The target was a DNA-binding transcriptional regulator of the ArsR family, from Actinomycetospora.

Target sequence: MGHGTDGNTPTLSKDAVDAVARTMHALSTPSRVHLLLRLREEARTVGELVADVGMEQSAVSHQLRVLRHLGLVVGERDGRQIRYRLHDEHVAQLLDEAVFHVEHLTTGRVDP

Starting minibinder sequence: MSKAEFERLYKEAAGVGFYLAYMFDDQGDDRNMDRVKARANRVNKTRDPELLKRFIAFLPEMERKAAQ

Structure prediction before any mutation:
Amino acid sequence: MGHGTDGNTPTLSKDAVDAVARTMHALSTPSRVHLLLRLREEARTVGELVADVGMEQSAVSHQLRVLRHLGLVVGERDGRQIRYRLHDEHVAQLLDEAVFHVEHLTTGRVDP
Amino acid sequence: MSKAEFERLYKEAAGVGFYLAYMFDDQGDDRNMDRVKARANRVNKTRDPELLKRFIAFLPEMERKAAQ
Repeated sequence: MGHGTDGNTPTLSKDAVDAVARTMHALSTPSRVHLLLRLREEARTVGELVADVGMEQSAVSHQLRVLRHLGLVVGERDGRQIRYRLHDEHVAQLLDEAVFHVEHLTTGRVDP
Repeated sequence: MSKAEFERLYKEAAGVGFYLAYMFDDQGDDRNMDRVKARANRVNKTRDPELLKRFIAFLPEMERKAAQ
């Protein structure tokens, strides 16, 4: 049944609007964006993310739990660790478009 | 123990701890999730090698509980 059906596309439900807003709100925190961009590159454990972003391990774990509950990341058991990745290709595309847009703003002024 | 040795052991043990917290969260077991997180956080804040050893010893029991 209808992922992206025409019935759902023209008239978003209140629940769908609220869910989109929560998703966009999650992206308003630089540390969460940093974590998501690292996961966009490659699936990573908490320990690997700590090394990448310079946050304390408990803080990284907390942010990943928030992101997981919002449906932006998933974890898979990897021995006695969790390997995190972006939830799906839609999250990846959202991040790519955000990065691309910002790059246009900072570099596109020089050469259209 | 050295600072580097503590750091290596802590990162490994906390990795297991936060993996268990993830499993307990998925099970709706907030009590055990919170217990594991609190112990990991206490070791991090105190940097006490004795608390680190106790945390490492605590993990197998939690691992058995998470497997249920």

All structures and effects described here were predicted by computation and judged at the binding interface, not measured.

## Mutant 1: position 25

Predicted affinity after changing D to I at position 25 was lower than that of the parent, the best design so far and here the starting sequence. The binder's D25, in helix 1, had formed salt bridges with target R65 and R68 and a hydrogen bond with H69. Isoleucine can do neither, which probably explains why the mutant could not be placed reliably on the target. The mutation was dropped.

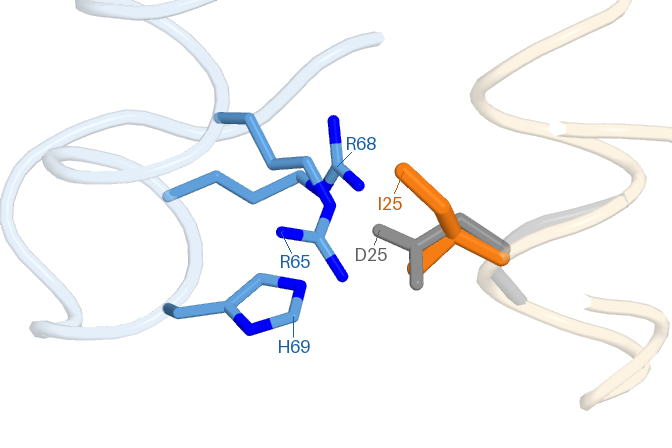
D to I at position 25, overlaid on the parent's pose, with the old side chain in gray, the new one in orange and target R65, R68 and H69 in blue. Each close-up shows one of several predicted models, with close polar atoms joined by dashes; the text goes by what most predictions agree on, which may be fewer bonds.

## Mutant 2: position 63

The mutant with E to Q at position 63 was expected to bind less tightly than the parent and was not kept. The binder's E63, in helix 3, had made a salt bridge with R80 in a target loop, whereas the mutant's pose was uncertain. Glutamine is about the same size as glutamate but neutral, so the charge seemed to be what mattered.

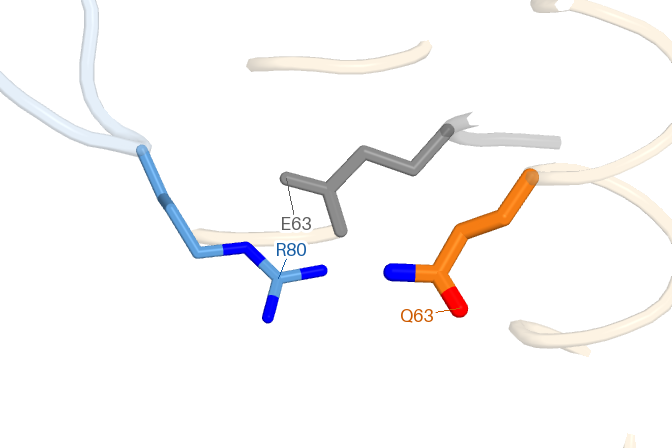
E to Q at position 63, beside target R80.

## Mutant 3: position 33

Following M to Y at position 33, the modelled complex showed improved binding, and this mutant became the parent. Both side chains rested against target R65 from helix 2, but a flat aromatic ring may suit an arginine better than a flexible methionine does. Elsewhere, binder Y10 gained a hydrogen bond to target Q57, and binder K37 no longer sat near the like charge of R65. Either could have contributed.

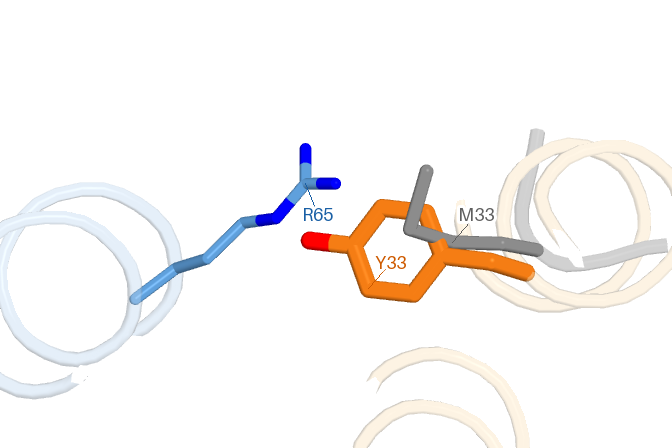
M to Y at position 33, beside target R65.

## Mutant 4: position 41

With N to F at position 41, the parent was far outperformed in predicted binding, and the mutation was carried forward. The binder's N41, in helix 2, had only grazed target S58. F41 lay against Q57, S58 and S61 along a target helix. Although these residues are polar, their carbon atoms offer a surface for a ring to cover, and the added contact likely drove the gain.

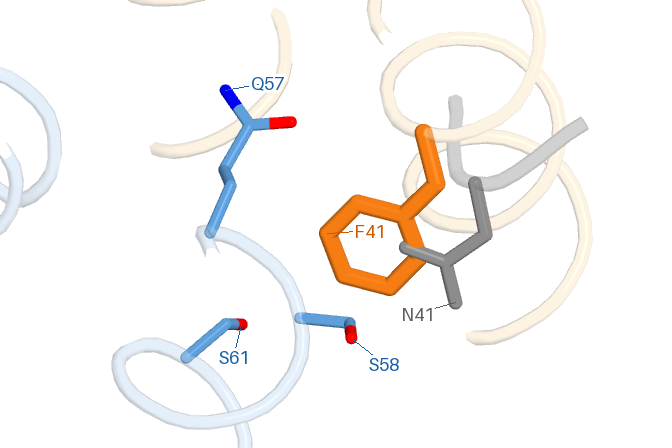
N to F at position 41, with target Q57, S58 and S61.

## Mutant 5: position 18

The mutant carrying F to Y at position 18 was predicted to be a much weaker binder and was discarded. In the parent, F18 of helix 1 nestled against target V46 and Q57. Tyrosine adds only a hydroxyl, yet no dependable binding pose emerged. The site may have lacked the room, or a hydrogen-bonding partner, for a polar tip.

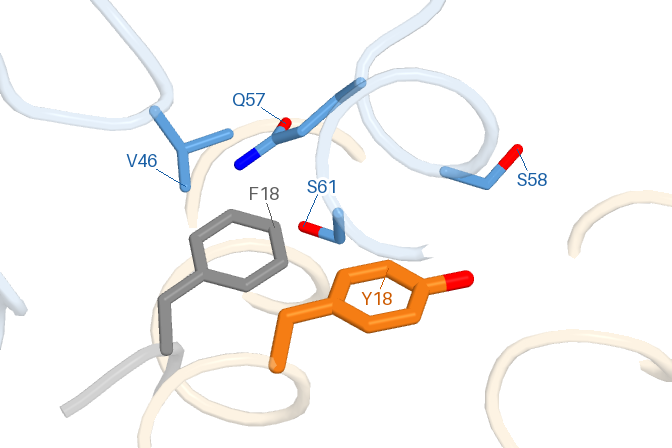
F to Y at position 18, with target V46, Q57, S58 and S61.

## Mutant 6: positions 16 and 63

When V to L at position 16 was combined with E to N at position 63, computed affinity fell sharply, and neither was kept. The binder's V16 had leaned against target R80, while L16 met it through a hydrogen bond between backbones. N63 lost the R80 salt bridge and found no lasting partner, and binder N44 left target Q57. The lost charge echoed mutant 2, but the blame could not be divided between the mutations.

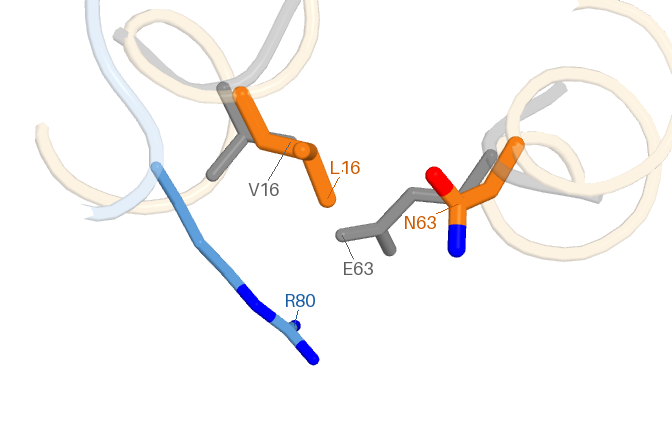
V to L at position 16 and E to N at position 63, around target R80.

## Mutant 7: position 15

Predicted affinity after G to H at position 15 was far lower, so the parent stood. The binder's G15, in helix 1, had just brushed target R80 and Q81. H15 hydrogen-bonded to the R80 backbone and touched Q81, but binder Y10 and Y22 lost hydrogen bonds to target Q57 and R68. Binder F18 also shifted from target V46 toward S58 and S61. Making room for a side chain apparently displaced more valuable contacts.

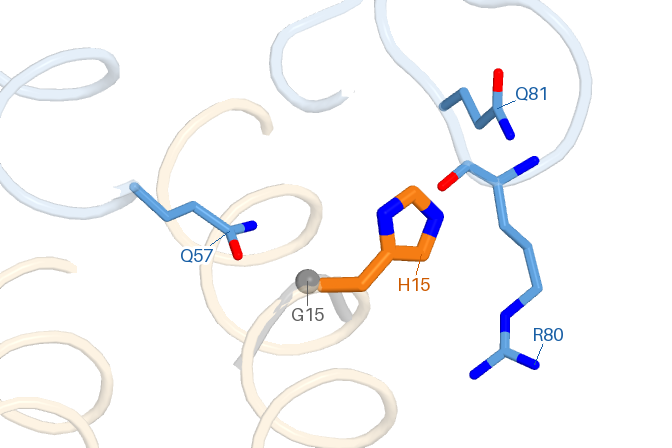
G to H at position 15, with the parent overlaid on the mutant's pose and target Q57, R80 and Q81 shown.

## Mutant 8: positions 19 and 30

The mutant with Y to F at position 19 and D to E at position 30 was expected to bind much less tightly and was set aside. The binder's Y19 had hydrogen-bonded to target R77 and lain against R77, R80, Q81 and I82, while its D30 had formed a salt bridge with R65. The mutant had no trustworthy pose. Either the missing hydroxyl or the longer acidic side chain could have been responsible.

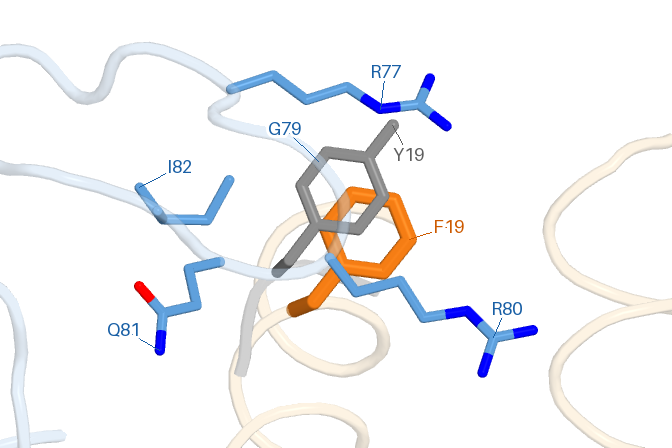
Y to F at position 19, with target R77, G79, R80, Q81 and I82.

## Mutant 9: position 41

Following F to W at position 41, the modelled complex showed severely impaired binding, and phenylalanine was retained. The binder's F41 had covered target Q57, S58 and S61, but W41 made no consistent contact. Binder Y10 and N44 also lost hold of Q57, though F18 reached S61. With asparagine making little contact and tryptophan apparently too bulky, this site seemed to suit a single ring.

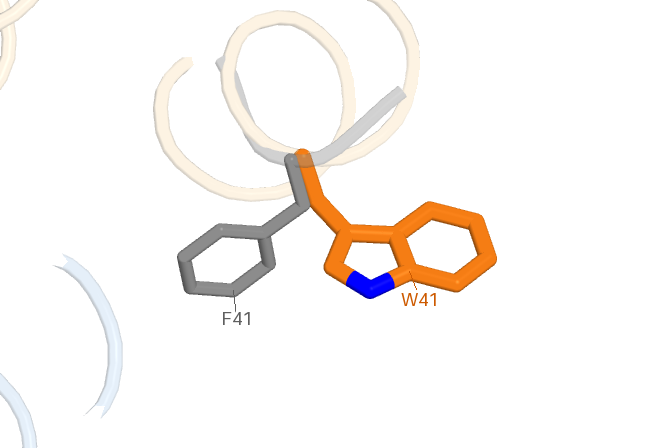
F to W at position 41, with the parent overlaid on the mutant's pose and no target residue near enough to draw.

## Mutant 10: position 25

With D to K at position 25, the parent remained by far the better predicted binder. The mutation put a positive charge where the binder's D25 had engaged target R65, R68 and H69, and the resulting pose was unreliable. Repulsion from the arginines was a likely cause. Together with the isoleucine mutant, this pointed to a need for negative charge here.

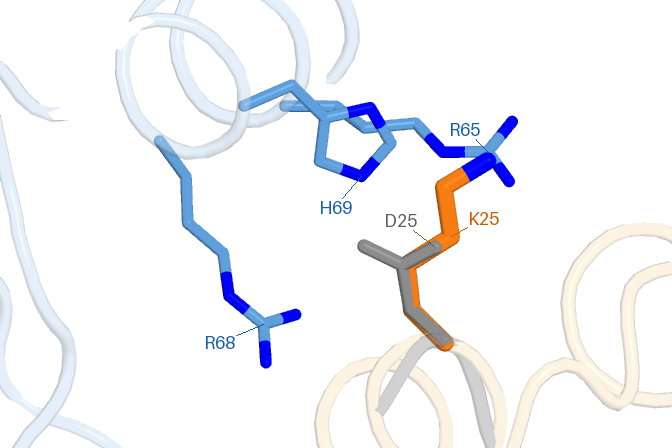
D to K at position 25, overlaid on the parent's pose, with target R65, R68 and H69.

## Mutant 11: position 18

The mutant carrying F to R at position 18 was predicted to be a far weaker binder and was not kept. The binder's F18 had fitted against target V46 and Q57, but with arginine the complex could not be modelled with confidence. Like tyrosine, arginine brought a longer, more polar side chain to a spot that seemed to favor a compact nonpolar ring.

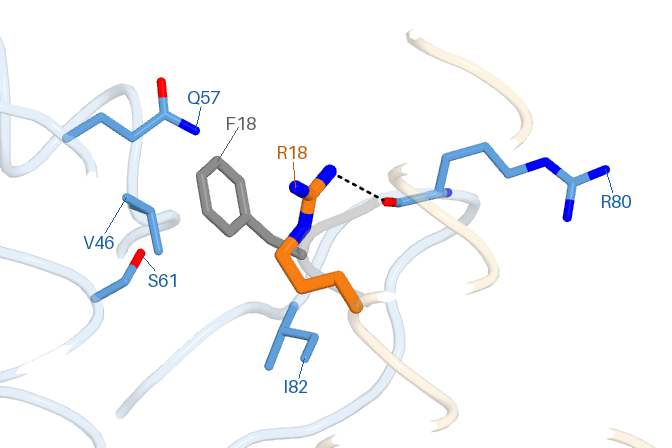
F to R at position 18, with target V46, Q57, S61, R80 and I82.

## Mutant 12: position 30

When D to G was introduced at position 30, computed affinity dropped steeply, and the parent was unchanged. The salt bridge from binder D30 to target R65 disappeared, with no stable contact in its place. Binder Y10 and F41 lost their interactions with target Q57, and Y22 its hydrogen bond to R68, while F18 picked up S61. Besides removing a charge, the flexible glycine may have loosened helix 2.

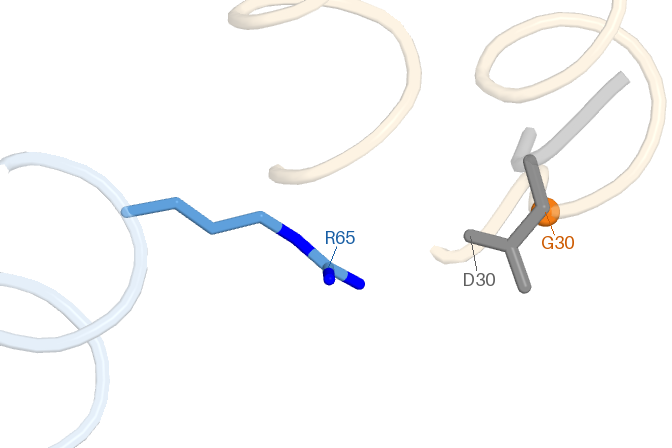
D to G at position 30, beside target R65.

## Mutant 13: position 16

Predicted affinity after V to Y at position 16 was much lower, and the mutation was dropped. Binder Y16 kept valine's contact with target R80 and added a hydrogen bond between their backbones, while binder F18 and D25 gained contact with target S61 and H69. However, binder F41 came away from Q57, S58 and S61 entirely. The larger side chain may have tilted the binder at the expense of that patch.

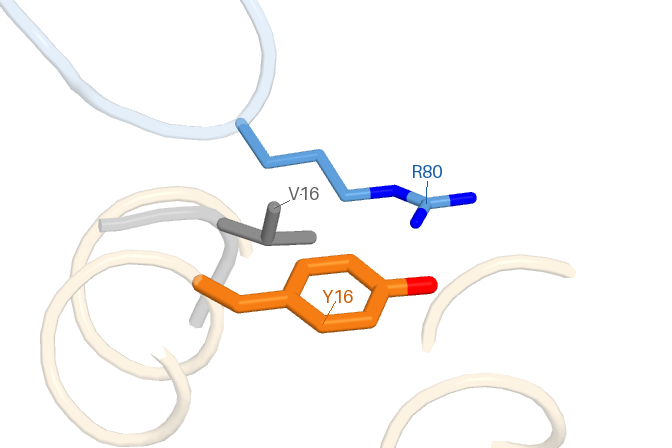
V to Y at position 16, beside target R80.

## Mutant 14: position 33

The mutant with Y to L at position 33 was expected to bind far less tightly, so tyrosine stayed. Where the binder's Y33 had rested against target R65, L33 scarcely reached it. Hydrogen bonds from binder Y10, Y22 and K37 to target Q57, R68 and S61, respectively, were also lost. Since both leucine and methionine trailed tyrosine, a greasy side chain alone appeared less useful than the ring.

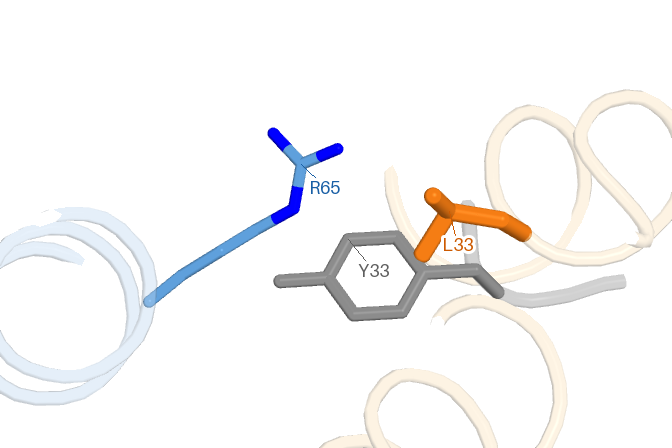
Y to L at position 33, beside target R65.

## Mutant 15: positions 18 and 33

Following F to M at position 18 and Y to Q at position 33, predicted binding was heavily impaired, and both mutations were discarded. The binder lost the ring that met target V46 and Q57 and the ring that met R65, and no clear pose was found. This agreed with earlier results at both positions, without showing which loss mattered more.

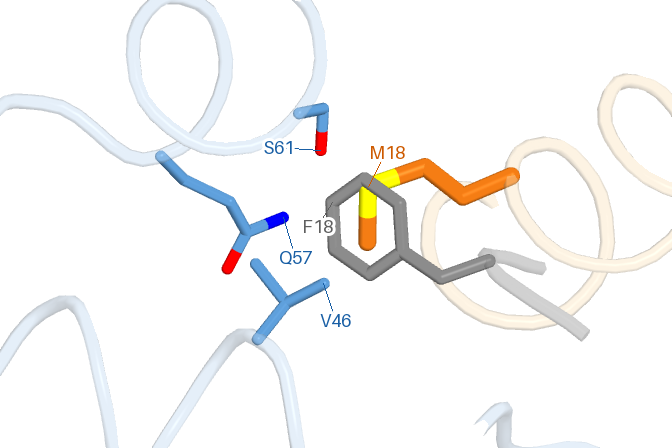
F to M at position 18, with target V46, Q57 and S61.

## Mutant 16: positions 31 and 37

With R to E at position 31 and K to E at position 37, the parent was outperformed in predicted binding, and this mutant replaced it. Binder position 31 had no persistent target contact before or after. E37 hydrogen-bonded to target S61 just as K37 had, and binder N44 gained a hydrogen bond to Q57. A more negative helix 2 plausibly suited the arginine-rich target surface, but neither mutation was tested alone.

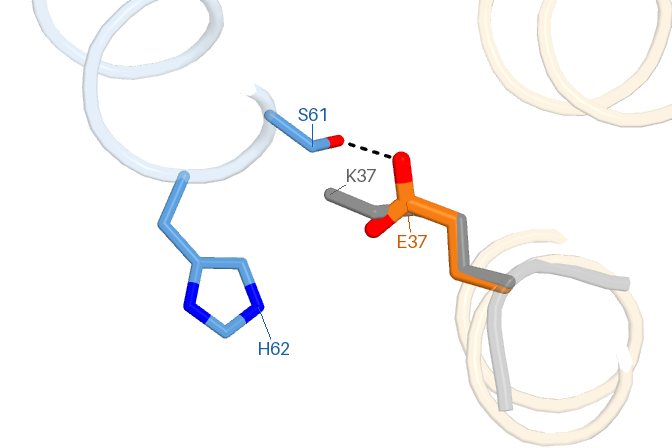
K to E at position 37, with target S61 and H62.

## Mutant 17: position 22

The mutant carrying Y to H at position 22 was predicted to be a weaker binder and was not kept. The binder's Y22, in helix 1, had sat among target R68, G75, I82 and Y84, hydrogen-bonding to R68 and the G75 backbone. H22 still touched R68, G75 and I82, but traded those bonds for a hydrogen bond to Y84. Binder N44 also lost its bond to target Q57. The shorter ring seemed only a partial substitute.

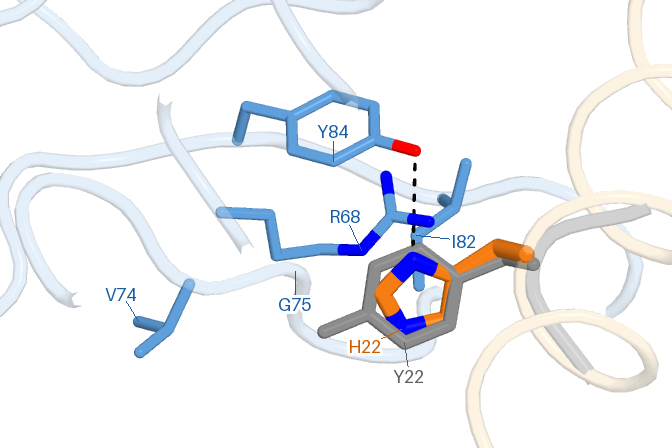
Y to H at position 22, with target R68, V74, G75, I82 and Y84.

## Mutant 18: positions 10 and 22

When Y to F at position 10 was paired with Y to A at position 22, computed affinity fell a long way, and the parent was retained. Binder F10 lacked the hydroxyl to bond with target Q57, and A22 was too small to fill tyrosine's place among R68, G75, I82 and Y84. The pose became uncertain, and the two effects could not be separated.

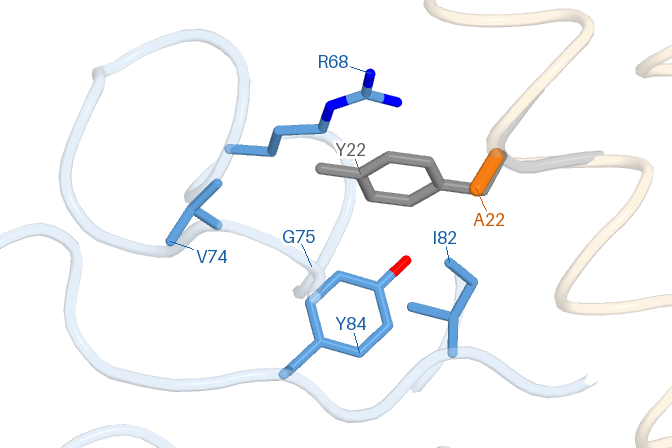
Y to A at position 22, overlaid on the parent's pose, with target R68, V74, G75, I82 and Y84.

## The final design and the target's preferences

The best design was mutant 16, which carried R to E at position 31, M to Y at position 33, K to E at position 37 and N to F at position 41. It was predicted to bind far better than the starting design, with a confidently modelled interface.

Final sequence: MSKAEFERLYKEAAGVGFYLAYMFDDQGDDENYDRVEARAFRVNKTRDPELLKRFIAFLPEMERKAAQ

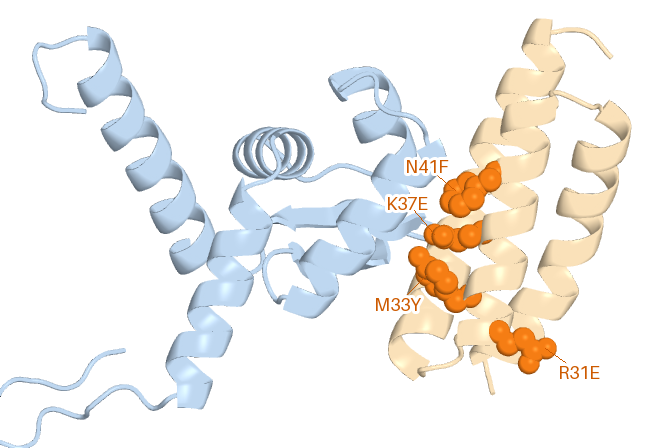
The whole final complex, with the target in pale blue, the binder in pale orange and the side chains that differ from the start as orange spheres.

The predictions favored acidic binder residues facing the target's arginines: D25 at R65 and R68, D30 at R65 and E63 at R80. Binder D26 also paired with R68 but was never varied. The glutamates at binder positions 31 and 37 helped as a pair.

They also favored particular aromatic rings on the binder: F18 against target V46 and Q57, F41 over Q57, S58 and S61, Y33 against R65, and Y22 among R68, G75, I82 and Y84. Binder Y10 and Y19 hydrogen-bonded to target Q57 and R77, though neither was tested alone.

The changes to avoid, by these predictions, were neutralizing or reversing the acids that met arginines, adding bulk at binder positions 15 and 16 beside target R80, and replacing the well-fitted rings, even with close relatives such as tyrosine at position 18 or tryptophan at position 41.